Engineer: Which surface of the target does this binder cover? The target is a Bet v I/Major latex protein domain-containing protein from Malvoideae.

Target sequence: MGVVTYNYDSTSPVAPARLFKAFVLEADKVWPIAAPHAIQSIEVEANPVPGSIVKINFVEGLPFQYMKHQIGGHDENKFSYSYSLIEGGPLGDKLEKINYENKFEAAVGGGSVCKSSMKFYTFGDYVITEDEIKALIKGSEGVYKAIEAYLLANPDACN

Starting binder, a 94-residue minibinder: GTPEEARLLRYLREQQIKAAHLFYEEDDGDAAKAVLRETLRVIAAVNPEFRGQARAALRADDEAEDGSEDALNTSVEQMMSVLALTIRSLEAKQ

Folding the sequences together gives this model.
Amino acid sequence: MGVVTYNYDSTSPVAPARLFKAFVLEADKVWPIAAPHAIQSIEVEANPVPGSIVKINFVEGLPFQYMKHQIGGHDENKFSYSYSLIEGGPLGDKLEKINYENKFEAAVGGGSVCKSSMKFYTFGDYVITEDEIKALIKGSEGVYKAIEAYLLANPDACN
Amino acid sequence: GTPEEARLLRYLREQQIKAAHLFYEEDDGDAAKAVLRETLRVIAAVNPEFRGQARAALRADDEAEDGSEDALNTSVEQMMSVLALTIRSLEAKQ
């Protein structure tokens, strides 16, 4: 088993608290509406806790039918959260899981800096490459950008 | 739902699967866009609820930078979104 860590920063004109609500606290409502090209529905218990499973169902026709995330935790004061991709999506016979740690920080001049840390856990001698990691990030970037656009177009959402 | 809405729903579901397959499996964004444009024209013609969104997405694609992969992907995502929301609205009425 190997572990590869990859850190990635991005920016958004949306304030940290709004992003945190959209990605964490209200994700099951927001994602299907904001990214309907990809996200069909999200299944999660009403009061999720660390260890709870979030199942993300994709629109029919996409390469992946679903992903399961296991909730790690979150901090509403720091706008940080963690979870693990434990089943489905890009996971196959070479990639056991991906651990995510994310944080939204206020940017100088307004908006947010979005800091992401990913740990890729692989089976056997397989070592995930930077190109493969960037491809996965590019896939998730579409959903992130769609949520951002939704929040910009809907000033009352997640306030 | 009406029989007309049921027929539209079946057509839209078929178009969604076709466009997604072309875009993600065959990596043929131009073909996927062509399917989506045809589909959104139908939505604009027959579905008052999503007509405005369908027309807006078609206009945005008309104005998009030719030959840009980013512009193509943005157009496909935008049109897929209108299609998906139209399908969900019709499904809720069944």

Analyst: Mostly loops. The binder's helix 1 lies along the target's V59 to P63, and its helix 4 rests on the target's P36 and H37. Every structure and outcome here is computed, and none is measured.

Engineer: Does E77S with S81E improve the fit to the target?

Analyst: No, predicted binding worsens sharply. In the template, our best design so far, helix 4 sets E77 against the target's H37 and S81 against its P36. The variant has no reliable pose, and the loss can't be assigned to either mutation.

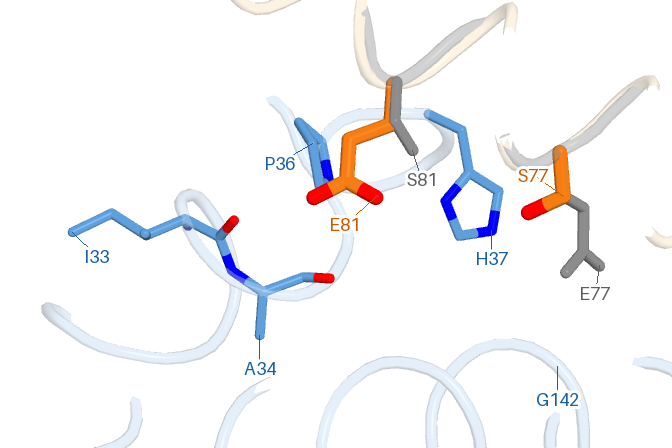
E77S and S81E laid onto the template's pose near target P36 and H37, with old side chains gray, new ones orange and target residues blue. In every panel, a dashed line is a polar contact in that particular model; the text goes by what most predictions agree on, which may be fewer bonds.

Engineer: Before I order S81D alone, does it hurt binding?

Analyst: Yes, predicted binding suffers badly, and no convincing pose emerges. Serine fits against the target's P36, whereas a carboxylate there would probably shed water without finding a charged partner.

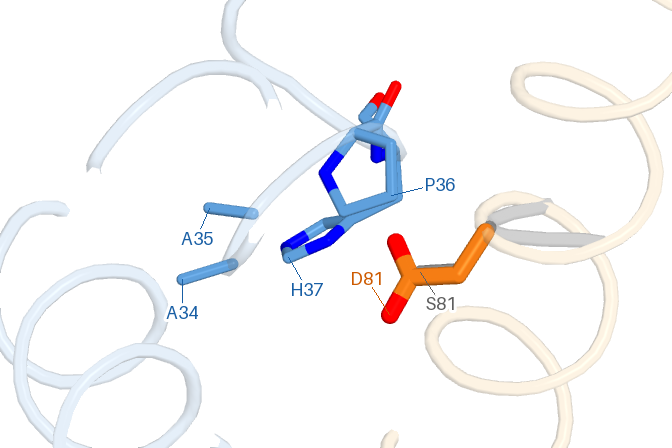
S81D laid onto the template's pose beside target P36 and H37.

Engineer: Is the variant with E69L and R88Q a tighter or looser binder?

Analyst: Much looser, as modelled, with no dependable pose. E69 only grazes the target's K138, but R88 lies against its P36 and hydrogen-bonds to the backbone of P32, P36 and I39. Shorter, neutral glutamine may be unable to replace that, though the pairing leaves the cause open.

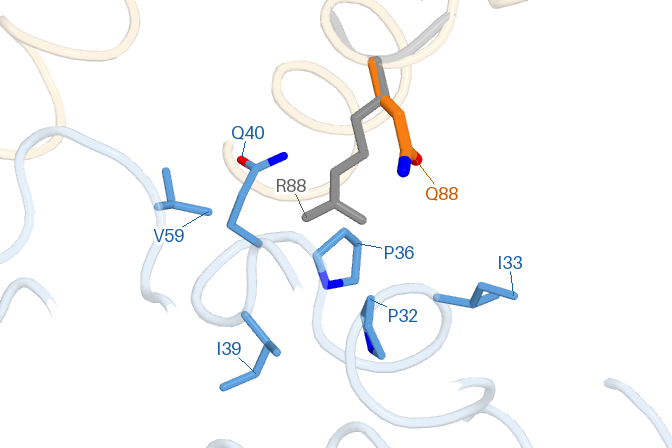
R88Q laid onto the template's pose near target P32, P36 and I39.

Engineer: What's your estimate for E69Q with E77L?

Analyst: It likely improves binding, and becomes the template. Q69 gives up a faint touch on the target's K138, while L77 keeps the contact with its H37. Leucine may suit that ring better than glutamate, or removing negative charge may help. Neither mutation is isolated.

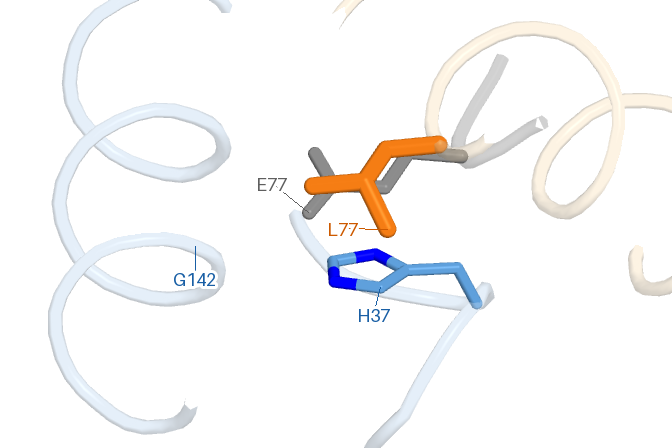
E77L beside target H37 and G142.

Engineer: Does I17N make the surfaces more complementary?

Analyst: No, computed binding worsens. I17 in helix 1 rests on the target's E60, while asparagine only skims E60 and G61. A short polar side chain probably offers that loop too little nonpolar surface.

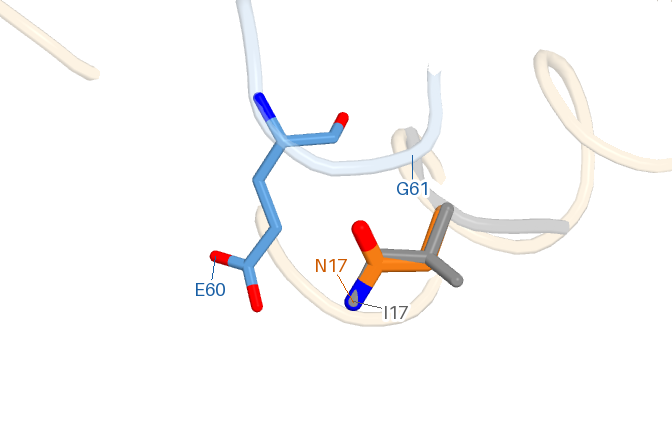
I17N beside target E60 and G61.

Engineer: Would I17H with S81Y hurt binding?

Analyst: Yes, it's predicted to suffer. H17 leaves the target's E60 and just brushes G61, while Y81 stays on P36. The binder seems to shift: its F23 reaches the target's K138, L77 moves from H37 to G142, and A20 leaves G61. Either mutation could be responsible.

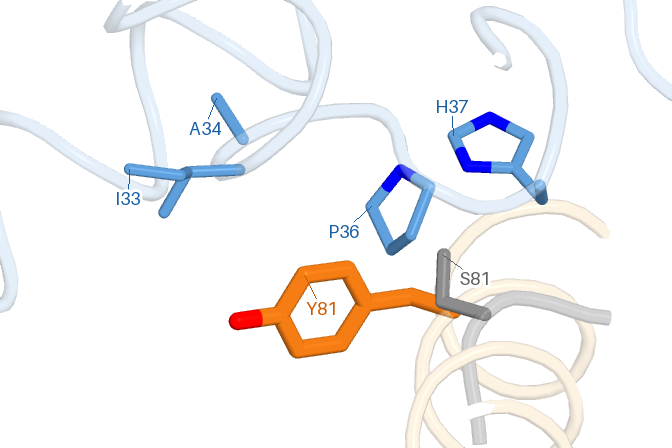
S81Y near target P36 and H37.

Engineer: Tighter or looser with A20L and E25Y?

Analyst: Far looser, by prediction. In helix 1, A20 sits on the target's G61, and leucine meets L62 instead. Y25 extends a light touch on P63 to G61 and L62. Extra bulk may spoil the close approach to this loop, but I can't separate the two mutations.

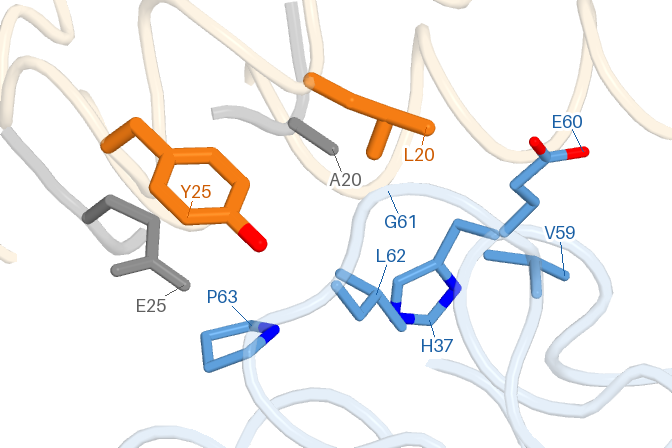
A20L and E25Y along target G61, L62 and P63.

Engineer: Estimate the effect of M80K.

Analyst: It likely impairs binding severely. M80 in helix 4 lies against the target's H37, and with lysine there is no trustworthy pose. Its charged tip may find no suitable partner there.

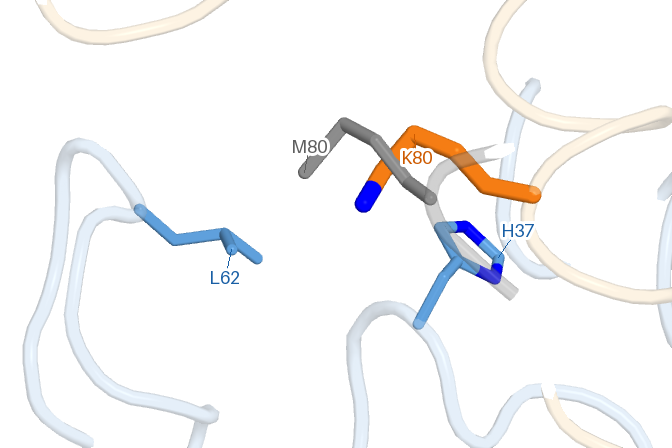
M80K near target H37 and L62.

Engineer: Do Q16E and A84I together improve the fit?

Analyst: No, modelled binding is much worse. Q16 grazes the target's V59 and E60, and E16 grazes only E60, an acid beside an acid. I84 stays on the target's P36 as alanine does, but the binder's A20 loses G61. Repulsion or crowding could each explain it.

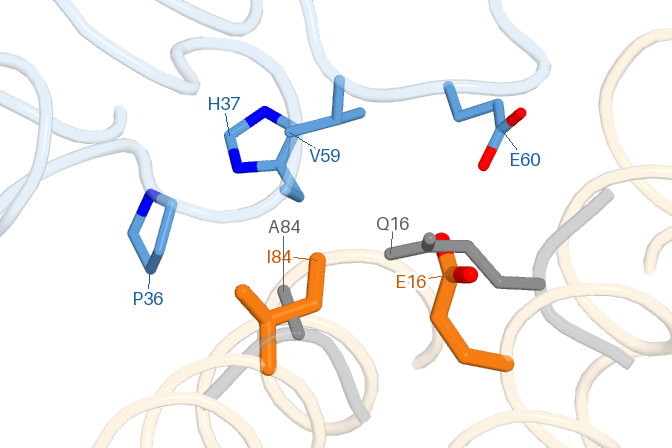
A84I and Q16E near target P36, H37, V59 and E60.

Engineer: Before L77W goes on the order sheet, does it cost any binding?

Analyst: No, it's predicted to help greatly, and it becomes the template. Leucine covers just the target's H37, while tryptophan also reaches K138, E141 and G142 on a target helix. The broad ring probably bridges loop and helix, with glycine leaving it room. The binder's I17 also gains G61, and its F23 gains packing and a backbone hydrogen bond with K138.

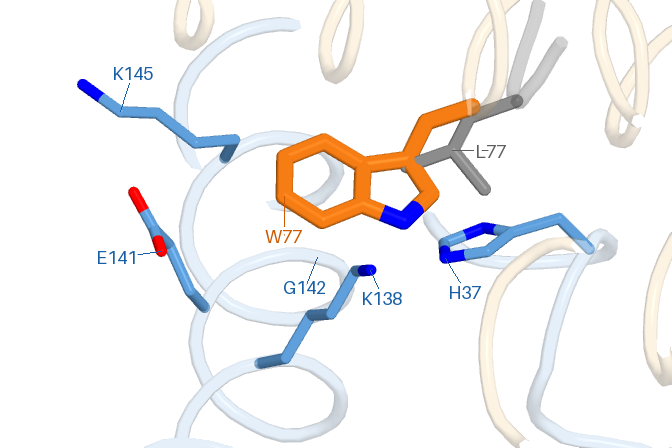
L77W among target H37, K138, E141 and G142.

Engineer: Is the Y24I variant tighter or looser than that template?

Analyst: Predicted to be far looser, without a credible pose. Y24 in helix 1 spans the target's L62, P63 and K138. Isoleucine is hydrophobic too, but presumably lacks the reach and flat face to cover them.

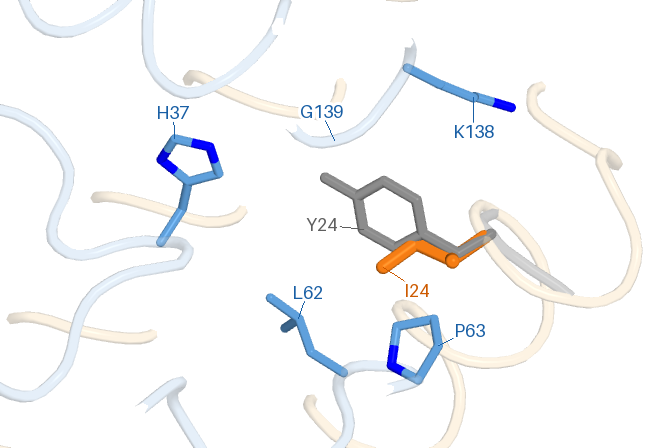
Y24I laid onto the template's pose near target L62, P63 and K138.

Engineer: And your estimate for M80R?

Analyst: It likely maintains binding, so the template keeps methionine. M80 now only brushes the target's H37 and L62. Arginine lies against H37 and hydrogen-bonds to its backbone, while the binder's W77 gains K145. That bond may offset the cost of placing a charge here. Lysine fared far worse, though on an earlier template.

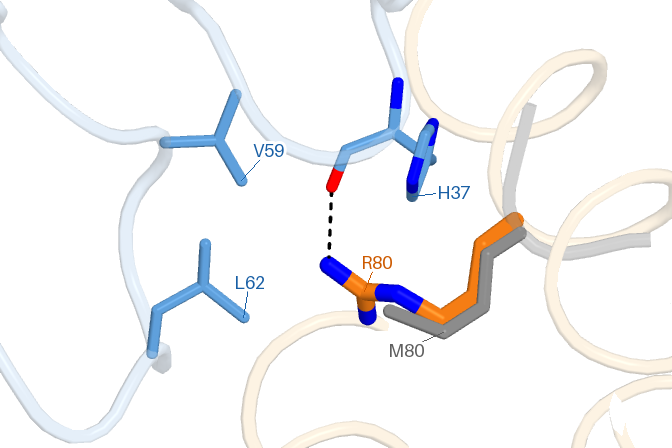
M80R near target H37 and L62.

Engineer: Does I17V improve complementarity?

Analyst: No, predicted binding is essentially unchanged, and I17 stays. Valine covers the target's E60 and G61 just as isoleucine does, so the extra carbon seems dispensable.

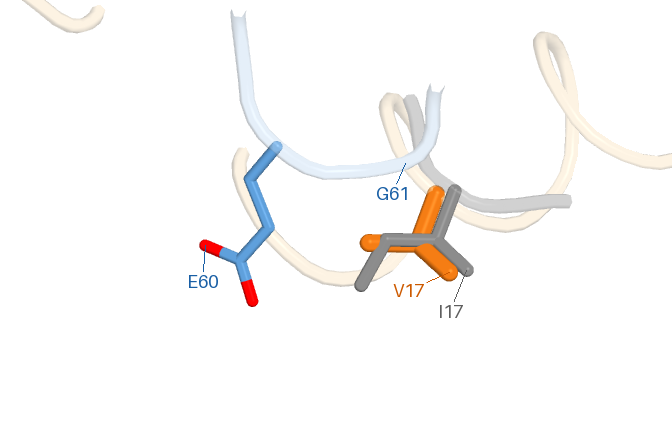
I17V beside target E60 and G61.

Engineer: If I order S81P, does binding suffer?

Analyst: Yes, heavily, in the prediction. Proline turns serine's light touch on the target's P36 and H37 into firmer packing, and the binder gains contacts elsewhere, but its W77 loses H37 and its A20 loses G61. Proline lacks the backbone hydrogen a helix needs, so it may distort helix 4.

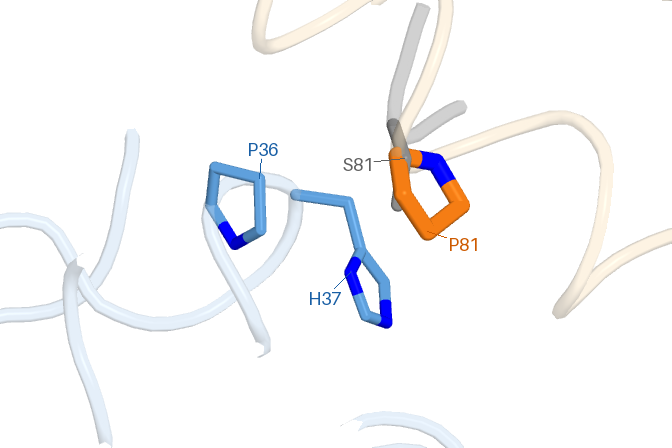
S81P beside target P36 and H37.

Engineer: Does Q16R make a tighter or looser binder?

Analyst: Tighter, as computed, and it becomes the template. Glutamine only skims the target's V59 and E60, whereas arginine settles against V59. Its long aliphatic stem probably supplies the packing. The charge may also suit the nearby E60, although no salt bridge appears.

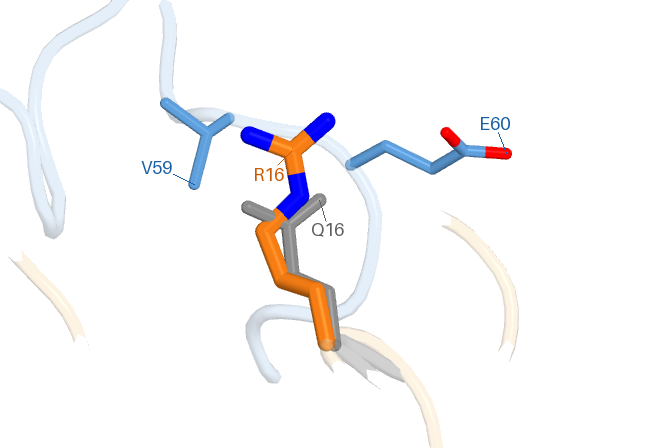
Q16R beside target V59 and E60.

Engineer: What do you expect from I17R?

Analyst: It likely maintains binding, so the template keeps I17. Isoleucine rests on the target's E60 and G61. Arginine keeps G61 and forms a salt bridge with E60, and the binder's A20 gains L62. The bridge may only repay the cost of pulling both charges from water.

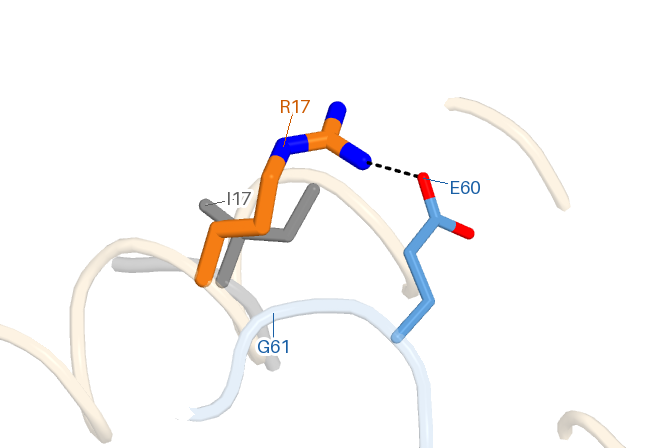
I17R beside target E60 and G61.

Engineer: Do S81F and R88F together give a better fit?

Analyst: No, predicted binding falls steeply, with no reliable pose. S81 lightly touches the target's P36 and H37, and R88 hydrogen-bonds to the backbone of its P32 and I39. Phenylalanine's ring can't donate those bonds and may crowd position 81, but the two effects aren't separated.

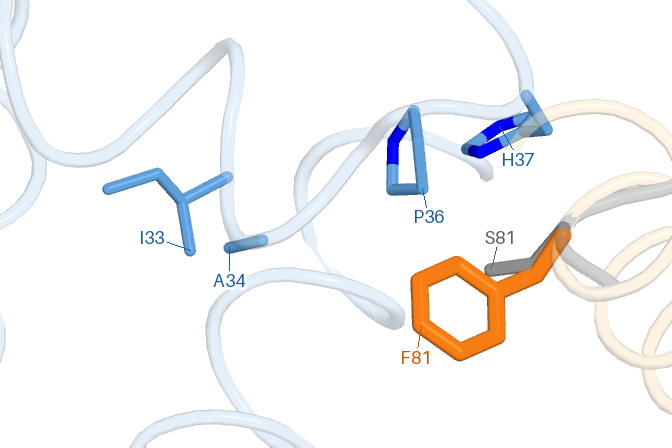
S81F laid onto the template's pose near target P36 and H37.

Engineer: Would R16D hurt binding?

Analyst: Yes, modelled binding suffers greatly. Arginine lies on the target's V59, while aspartate holds no lasting contact. The binder's I17 loses E60 and its W77 loses H37, despite some new packing elsewhere. A short acid probably misses V59 and is repelled by E60, which also fits the variant containing Q16E.

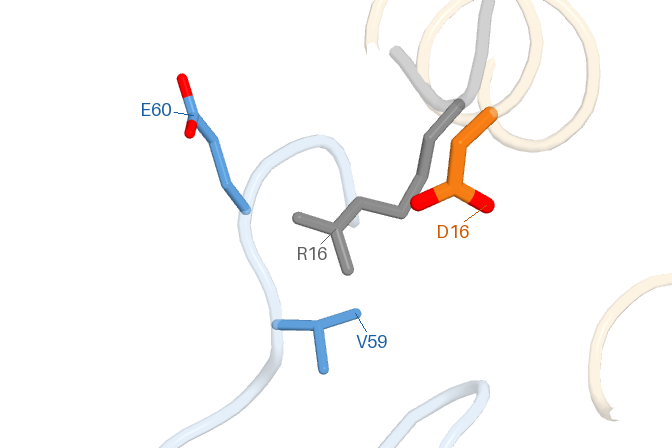
R16D near target V59 and E60.

Engineer: Which design comes out best overall?

Analyst: The one carrying Q16R, E69Q and E77W. It is predicted to bind far better than the start, and its modelled interface is confident.

Final binder: GTPEEARLLRYLREQRIKAAHLFYEEDDGDAAKAVLRETLRVIAAVNPEFRGQARAALRADDEAEDGSQDALNTSVWQMMSVLALTIRSLEAKQ

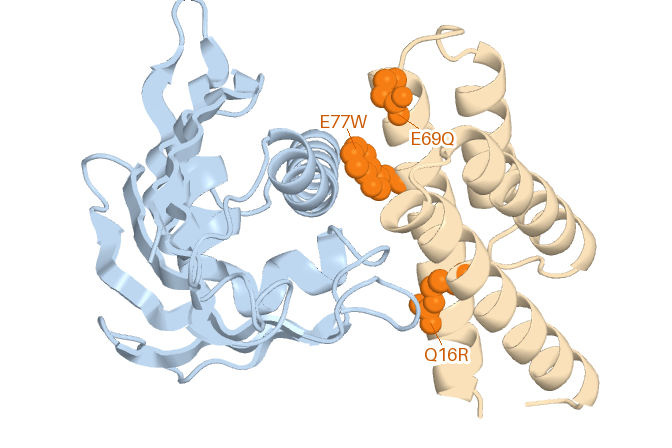
The final complex, with the target pale blue, the binder pale orange and side chains that differ from the start as orange spheres.

Engineer: So what does this target want from a binder?

Analyst: The predictions favor broad aromatic side chains that link its loops to its helix: the binder's W77 across H37, K138, E141 and G142, and Y24 across P63 and K138. The binder's F23 and D27 also engage the target's K138, through packing, a backbone hydrogen bond and a salt bridge, though neither is varied.

Along the target's V59 to G61, they favor arginine at binder position 16 and isoleucine, valine or arginine at 17. Around its P36 and H37, they favor serine at 81 and methionine or arginine at 80. Keeping small A20 and A84, and the backbone-binding R88, looks prudent, although those change only in paired mutations.

They disfavor acids at binder positions 16 and 81, proline at 81, asparagine at 17, lysine at 80 and trading Y24's ring for isoleucine. An added hydrogen bond or salt bridge doesn't by itself ensure better predicted binding.